Editing an antibody Fv against a RelE toxin

The surface covered by the binder ran along helices and across neighbouring strands and loops of the addiction module toxin RelE from Mucilaginibacter. The sequence used may be one domain of that protein. Every structure and outcome below came from a computer prediction of the interface, and none from an experiment.

Target sequence: MYRLVVLKSAAEDIKESAKWYEEQKEGLGKRFKSQVLHKLNNVQRNPLLYAVKFSEQFRFAQVDVFPFLIVFEIVGDEVRVNSVFHTSRNPSRF

Starting heavy and light chains: VH: EVQLVESGGGLVQPGGSLRLSCAASGFTISDYEIHWVRQAPGKGLEWVASIEPSSGYTSYADSVKGRFTISADTSKNTAYLQMNSLRAEDTAVYYCARAVDARRRRRRPLNFDTLDYWGQGTLVTVSS VL: DIQMTQSPSSLSASVGDRVTITCRASQSLFDFLAWYQQKPGKAPKLLIYSADKLESGVPSRFSGSRSGTDFTLTISSLQPEDFATYYCQQEWDEDYTFGQGTKVEIK

Here is the predicted structure of the unmutated complex.
């Protein structure tokens, strides 16, 4: 089973987006973080189900309900989560 | 030297109000989050509230929502907890604490809001 | 809300013992958990962040680990200064729930 490592950049992405959603509606930021957590569980269990999409190393998993992508890579026995960004953003930014 | 010093605790009757202060030194509070955590006599720790002074974003435990207000004055490098409609169950030592510096993000694996420095606490007693 | 169930609530141990304290989360946190030590009359002190990372200045006899939703704090060889109360805290959700604490006592 892979070890999931959420890098600081990804955690800051999650925190900033959750704060923004909570400002729009009470409870929405909490729901966003819950869907991120659910998808991270799925990625940890079966990271190879997500095909390599960028630079021959990065894989994408879409957060349910919310228009966000989790960007991760497999390095040895680790799944490293690099960023969580809105689907309308340019992927090369990360 | 990083320090947090709480003040403003004391004895207050139920329904009363009290304002706690958390004076910070050795760092700039606008670069961090400030949290309040309380501990009833002989009991465990309970998170109360947090503020990000740079944005004004606040969060509260359900047990205090609507009664307590956290704020910050960055010009005084101080955070505050305004406690209204106090109840006997609010009796506790109140600690303020600093969350880990976001600007050091490259060097540490991810942890939200880990409380790396704590004040020594101020006692609030709500009793008739 | 995320519930944190800490066990045992207290334990008695001798200097040199291996001590294990467990914290169970009601849902997955991955590595978003910290451990704190609190001595009587003192503020809590951060020991472990990110489930298994040792805070600067904390002795190497302290370690943290995670298996699913179960988090463990281990003291490999208990010292006299380690008699204290230990708390876990989840750091994922904005209610930042603490476990109820584990008091480690002499004998």
């Amino acid at each position: 089973m892979y070890r999931l490592v959420v890098l600081k950049s990804a955690a800051e992405d999650i925190k900033e987006s959750a704060k923004w959603y909570e400002e729009q509606k009470e409870g929405l930021g909490k729901r966003f973080k819950s869907q991120v957590l659910h998808k991270l569980n799925n990625v940890q269990r079966n990271p190879l189900l997500y095909a390599v999409k960028f630079s021959e190393q990065f894989r994408f998993a879409q957060v349910d309900v919310f228009p966000f992508l989790i960007v991760f890579e497999i390095v040895g026995d680790e799944v490293r989560v690099n960023s969580v960004f809105h689907t309308s953003r340019n992927p090369s930014r990360f | 030297e990083v320090q947090l010093v709480e003040s403003g605790g004391g004895l207050v009757q139920p329904g009363g109000s009290l304002r706690l202060s958390c004076a910070a030194s050795g760092f700039t509070i606008s670069d961090y989050e400030i949290h309040w955590v309380r501990q009833a006599p002989g009991k465990g720790l309970e998170w109360v509230a947090s503020i990000e002074p740079s944005s004004g974003y606040t969060s509260y435990a359900d047990s205090v929502k609507g009664r307590f207000t956290i704020s910050a004055d960055t010009s005084k490098n101080t955070a505050y907890l305004q406690m209204n409609s106090l109840r006997a169950e609010d009796t506790a030592v109140y600690y303020c604490a600093r969350a880990v510096d976001a600007r050091r993000r490259r060097r540490r694996p991810l942890n939200f809001d880990t409380l790396d420095y704590w004040g020594q606490g101020t006692l609030v007693t709500v009793s008739s | 809300d995320i519930q944190m169930t800490q066990s045992p609530s207290s334990l008695s141990a001798s200097v040199g013992d291996r001590v294990t304290i467990t914290c169970r989360a009601s849902q997955s946190l991955f590595d978003f958990l910290a451990w704190y030590q609190q001595k009587p009359g003192k503020a809590p002190k951060l020991l472990i962040y990110s489930a298994d990372k040792l805070e600067s200045g904390v002795p190497s006899r302290f370690s943290g680990s995670r298996s699913g939703t179960d988090f463990t704090l281990t003291i490999s060889s208990l010292q006299p200064e380690d008699f204290a109360t230990y708390y876990c805290q989840q750091e994922w959700d904005e209610d930042y729930t603490f476990g109820q604490g584990t008091k480690v006592e002499i004998k």

Residues were numbered sequentially along each chain, without an antibody numbering scheme. Each round edited the working design, meaning the best so far, and was compared with it. The starting design had no reliably placed complex, so its residues had no assignable contacts.

Round 1. Heavy-chain p.Arg105Leu removed a positive charge from CDR-H3, at a position with no known partner. Compared with the working design, the variant was predicted to bind more weakly. Its placement was also uncertain, so contacts could not explain the loss, and the edit was dropped.

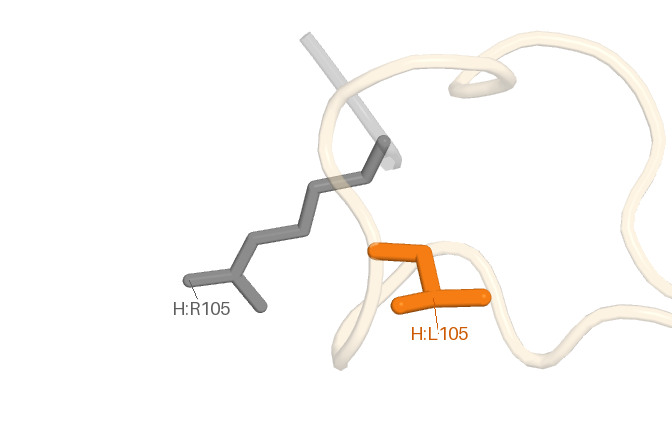
Heavy-chain p.Arg105Leu, with the old binder laid onto the new pose and no target residue near enough to draw; close-ups show old side chains in gray, new ones in orange and target residues in blue. Here and below, any dashes link polar atoms that lie close in one sampled model; only those that persist from model to model count as bonds in the text.

Round 2. Heavy-chain p.Tyr57Arg + p.Val100Leu came with light-chain p.Gln27Leu + p.Phe30Trp, changing CDR-H2, CDR-H3 and CDR-L1 residues whose contacts were unknown. The set probably left the binder holding the target less tightly. No dependable pose emerged, and no single edit could be blamed. All were discarded.

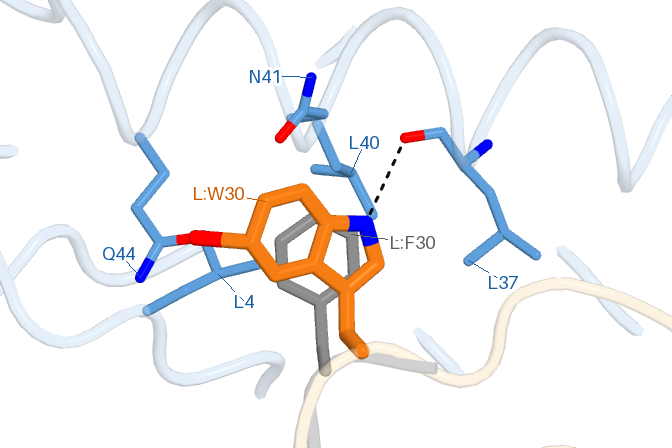
Light-chain p.Phe30Trp with target Leu4, Leu37, Leu40, Asn41 and Gln44.

Round 3. Heavy-chain p.Arg104Gly + p.Arg105Leu + p.Leu110Pro in CDR-H3 accompanied light-chain p.Asp52Ser in CDR-L2, again at residues without established partners. This combination was predicted to be looser than the working design and was set aside. The complex remained unresolved, leaving the cause open.

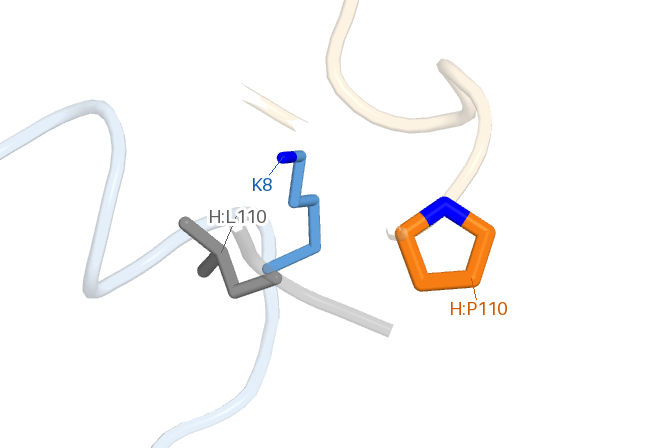
Heavy-chain p.Leu110Pro with target Lys8, the old binder laid onto the new pose.

Round 4. Heavy-chain p.Asn111Tyr put an aromatic ring in place of a small CDR-H3 amide with no assigned contact. With this edit, the binder was expected to bind about equally well. The ring did not settle the pose, and the asparagine stayed.

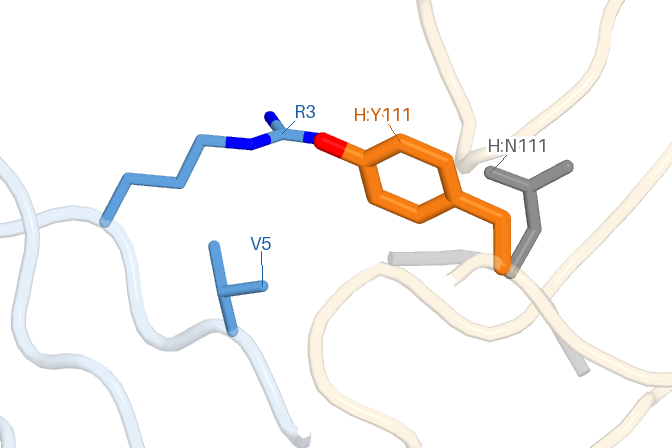
Heavy-chain p.Asn111Tyr with target Arg3 and Val5, the old binder laid onto the new pose.

Round 5. Light-chain p.Phe32Trp enlarged a CDR-L1 ring whose neighbours were still unknown. Against the working design, modelled binding was weaker. The larger ring may have fitted less well, but there was no trustworthy pose in which to check, and phenylalanine was retained.

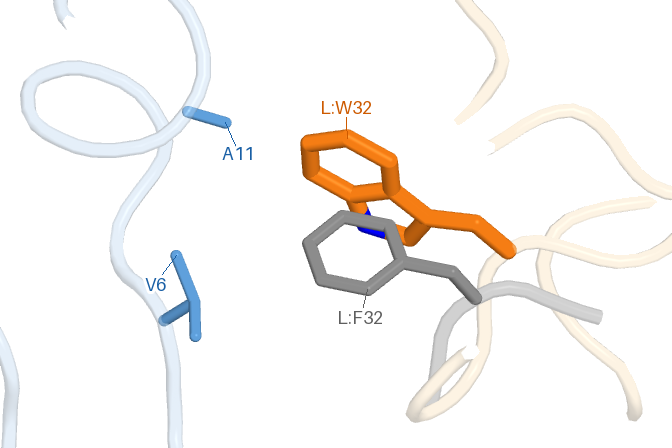
Light-chain p.Phe32Trp with target Val6 and Ala11.

Round 6. Light-chain p.Asp93Gly removed an acidic CDR-L3 side chain with no identified partner. The edit probably left the binder attached less tightly, and it was rejected. Lost charge or added flexibility could have mattered, but the uncertain placement supported neither explanation.

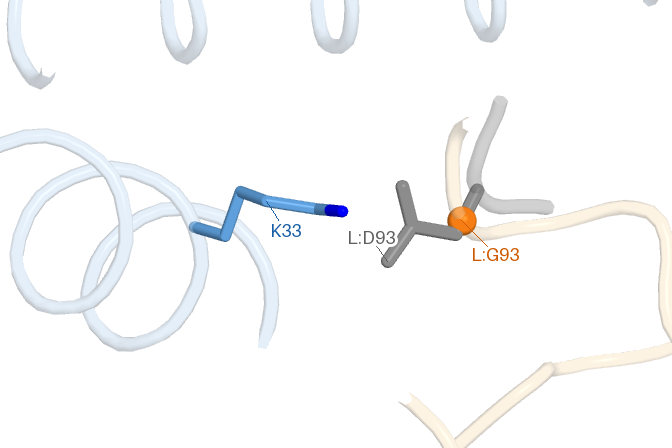
Light-chain p.Asp93Gly with target Lys33, the old binder laid onto the new pose.

Round 7. Heavy-chain p.Pro109Glu exchanged a rigid CDR-H3 residue, also without assigned contacts, for a flexible acid. This variant was predicted to be tighter and became the working design. The complex now had a credible pose, although the glutamate only grazed target Lys8. So slight a contact hardly explained the gain. The edit may instead have freed the backbone or offset the loop's run of arginines.

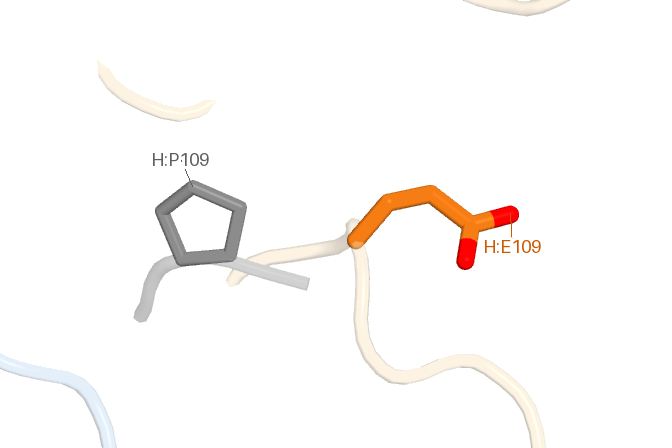
Heavy-chain p.Pro109Glu, the old binder laid onto the new pose, with no target residue near enough to draw.

Round 8. Light-chain p.Phe30Tyr added a hydroxyl to a CDR-L1 ring that rested against target Leu4, Leu37 and Leu40. With this edit, the binder was expected to bind far worse. The pose became unreliable, and phenylalanine stayed. A hydroxyl is costly to bury among leucines, and this patch probably suited a compact, nonpolar ring. That reading also fitted the tryptophan in round 2, though it was never tested alone.

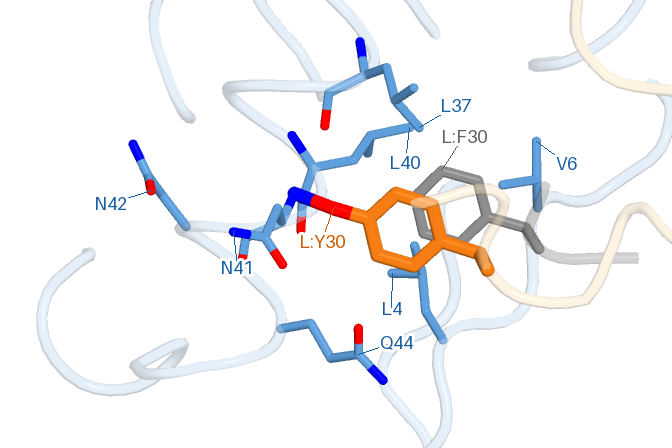
Light-chain p.Phe30Tyr with target Leu4, Val6, Leu37, Leu40, Asn41, Asn42 and Gln44.

Round 9. Heavy-chain p.Phe112Ala removed a CDR-H3 ring that lay against target Lys8, Ala11, Glu12 and Lys15. Beside the working design, the variant was predicted to bind much more weakly, and it was discarded. It had no dependable placement. The ring had probably covered the small alanine and the hydrocarbon stems of its charged neighbours, which a methyl group could not do.

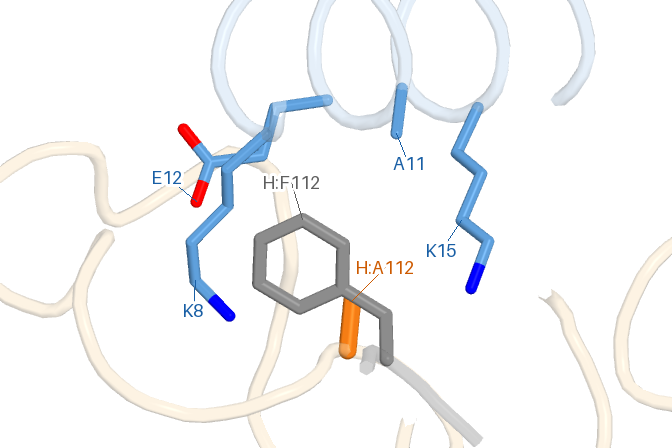
Heavy-chain p.Phe112Ala with target Lys8, Ala11, Glu12 and Lys15.

Round 10. Heavy-chain p.Arg108Lys kept the positive charge of a CDR-H3 residue that just brushed target Lys8. The edit probably left binding about as tight as before, and it was not adopted. The lysine found no lasting partner. Elsewhere, heavy-chain Leu110 settled against target Lys8, while heavy-chain Phe112 lost touch with target Glu12. Swapping one base for another at this marginal position apparently mattered little.

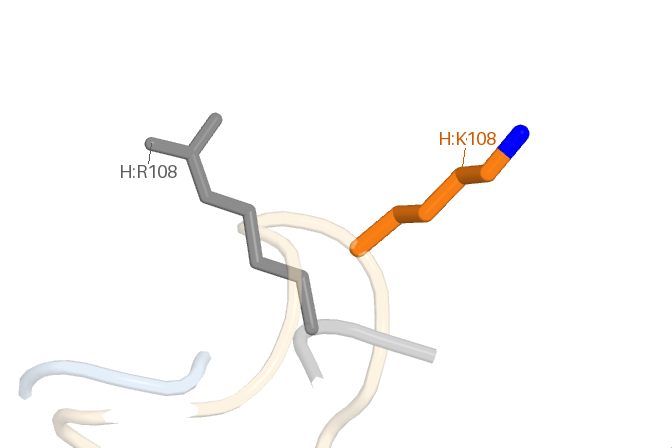
Heavy-chain p.Arg108Lys, the old binder laid onto the new pose, with no target residue near enough to draw.

Round 11. Heavy-chain p.Val100Arg + p.Ala102Ser + p.Arg105Leu + p.Phe112Ser all fell in CDR-H3. Val100 and Arg105 had no persistent contacts, Ala102 grazed target Glu12, and Phe112 covered target Lys8, Ala11, Glu12 and Lys15. The set was predicted to be looser than the working design and was dropped. In a shifted pose, heavy-chain Ser102 hydrogen-bonded to target Glu12 and heavy-chain Leu105 brushed target Arg93, while heavy-chain Arg100 and Ser112 held nothing steadily. Rounds 9 and 1 made the lost ring and lost arginine plausible causes, but this round could not separate them.

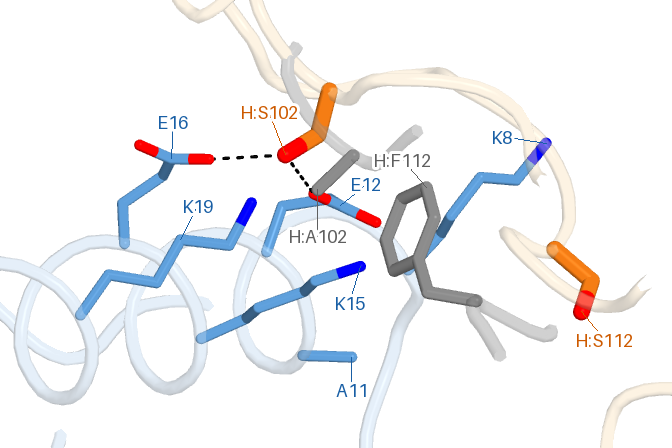
Heavy-chain p.Ala102Ser + p.Phe112Ser with target Lys8, Ala11, Glu12, Lys15, Glu16 and Lys19.

Round 12. Heavy-chain p.Arg105Trp placed a bulky ring at a CDR-H3 position with no stable target contact. With this edit, the binder was expected to bind much worse. The pose was no longer credible, and arginine stayed. Contacts did not explain the loss, but since leucine had also fared poorly, hydrophobic residues here may have disturbed the loop's shape.

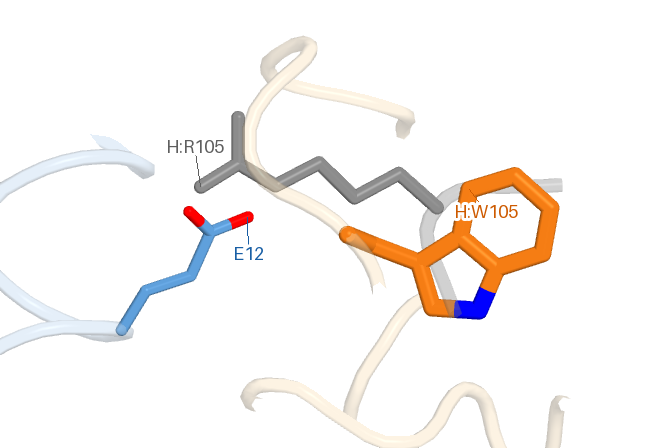
Heavy-chain p.Arg105Trp with target Glu12.

Round 13. Heavy-chain p.Tyr57His shrank a CDR-H2 ring that lay across target Lys19, Glu22 and Glu23. Relative to the working design, computed binding was weaker. The variant could not be placed reliably and was rejected. Tyrosine's broader ring probably covered these long side chains better, a reading compatible with the arginine in round 2's unsuccessful set.

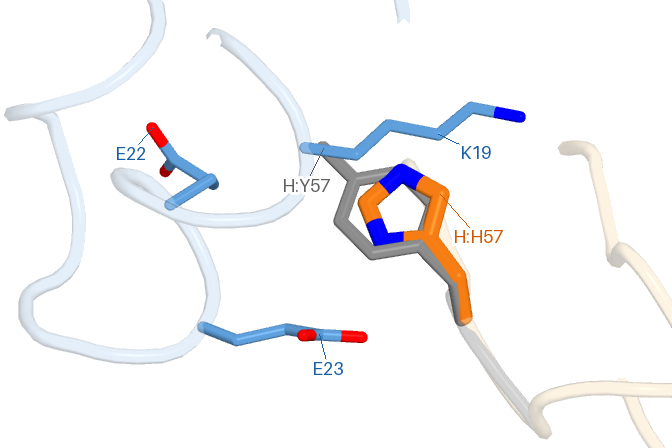
Heavy-chain p.Tyr57His with target Lys19, Glu22 and Glu23, the variant laid onto the earlier design's pose.

Round 14. Heavy-chain p.Ser55Arg lengthened a CDR-H2 residue that had no regular contact with the target. The edit probably left the binder holding more tightly, and it joined the working design. The arginine formed salt bridges with target Glu16 and Glu23 and lay along target Lys19. Its reach and charge likely recruited acids that serine could not, outweighing a new like-charge approach between light-chain Arg66 and target Arg3.

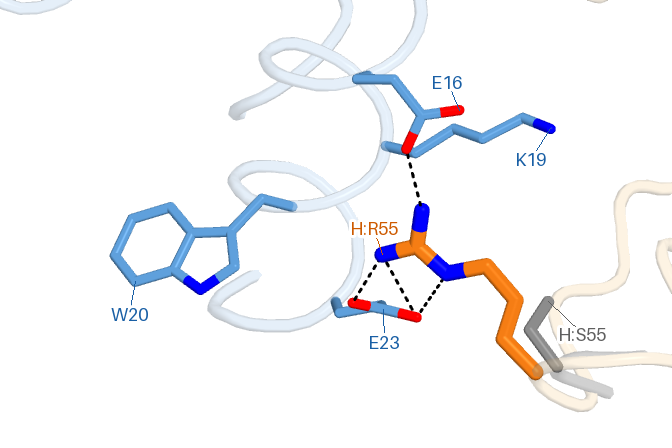
Heavy-chain p.Ser55Arg with target Glu16, Lys19, Trp20 and Glu23.

Round 15. Heavy-chain p.Ala99Glu + p.Ala102Ser + p.Arg108Asn + p.Leu110Pro altered CDR-H3. In the working design, Ala99 had no steady partner, Ala102 shared a backbone hydrogen bond with target Lys8, Arg108 sat near the like-charged target Arg80, and Leu110 rested on target Val6. The set was predicted to be far tighter and was carried forward. Heavy-chain Glu99 formed a salt bridge with target Lys15, and heavy-chain Ser102 kept the backbone bond. Heavy-chain Asn108 grazed target Leu7, while heavy-chain Pro110 lightly touched target Val6, Leu7, Lys8 and Ala11. A new charge pair, relief from repulsion and a stiffer loop could all have helped, but no edit was isolated.

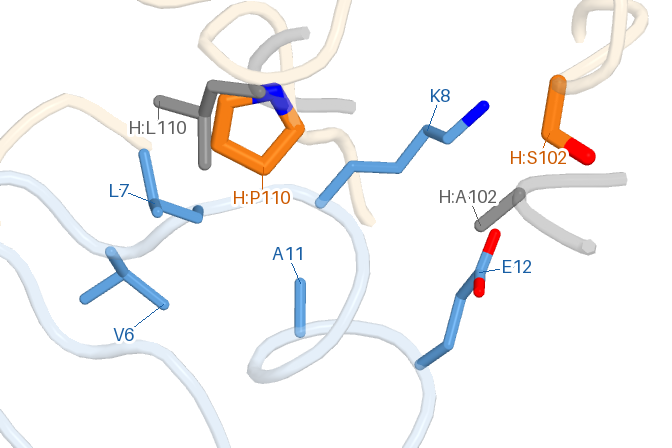
Heavy-chain p.Leu110Pro + p.Ala102Ser with target Val6, Leu7, Lys8, Ala11 and Glu12.

That variant was the best overall, carrying heavy-chain p.Ser55Arg + p.Ala99Glu + p.Ala102Ser + p.Arg108Asn + p.Pro109Glu + p.Leu110Pro and an unchanged light chain. It had a confidently modelled interface and far better predicted binding than the start.

Final sequences: VH: EVQLVESGGGLVQPGGSLRLSCAASGFTISDYEIHWVRQAPGKGLEWVASIEPSRGYTSYADSVKGRFTISADTSKNTAYLQMNSLRAEDTAVYYCAREVDSRRRRRNEPNFDTLDYWGQGTLVTVSS VL: DIQMTQSPSSLSASVGDRVTITCRASQSLFDFLAWYQQKPGKAPKLLIYSADKLESGVPSRFSGSRSGTDFTLTISSLQPEDFATYYCQQEWDEDYTFGQGTKVEIK

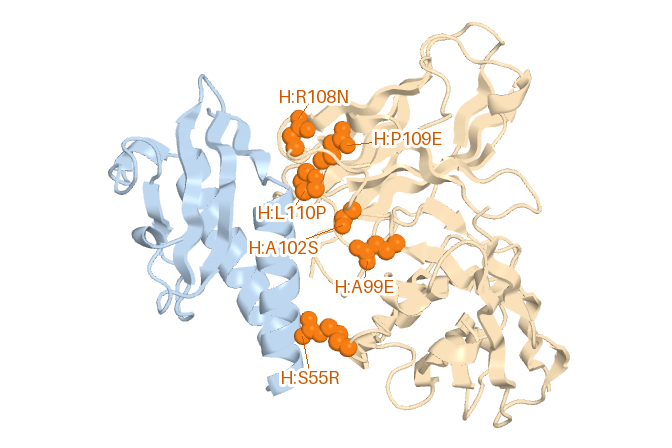
The whole final complex, with the target in pale blue, the binder in pale orange and side chains that differ from the start as orange spheres.

For this target, the predictions favored well-fitted rings on its nonpolar surfaces. Light-chain Phe30 covered target Leu4, Leu37 and Leu40, light-chain Phe32 covered target Val6 and Ala11, and heavy-chain Phe112 also met Ala11. Heavy-chain Tyr57 lay over target Lys19, Glu22 and Glu23. Light-chain Trp92, never edited, rested on target Lys33 and Leu37.

Around those rings, the predictions favored complementary charges. Heavy-chain Arg55 paired with target Glu16 and Glu23, the best-supported pairing because that edit was made alone. In the final model, target Lys15 met heavy-chain Glu33, Glu99 and Asp113, target Lys19 met heavy-chain Glu33 and Glu52, and target Arg3 met light-chain Asp31 and Asp52. Heavy-chain Ser102, Arg105 and Arg107 held target Lys8 through hydrogen bonds involving backbone atoms, with glutamate preferred over proline nearby at heavy-chain 109.

The predictions argued against adding a hydroxyl at light-chain 30, enlarging the ring at light-chain 32, putting glycine at light-chain 93, shrinking the side chains at heavy-chain 57 or 112, and placing a hydrophobic residue at heavy-chain 105.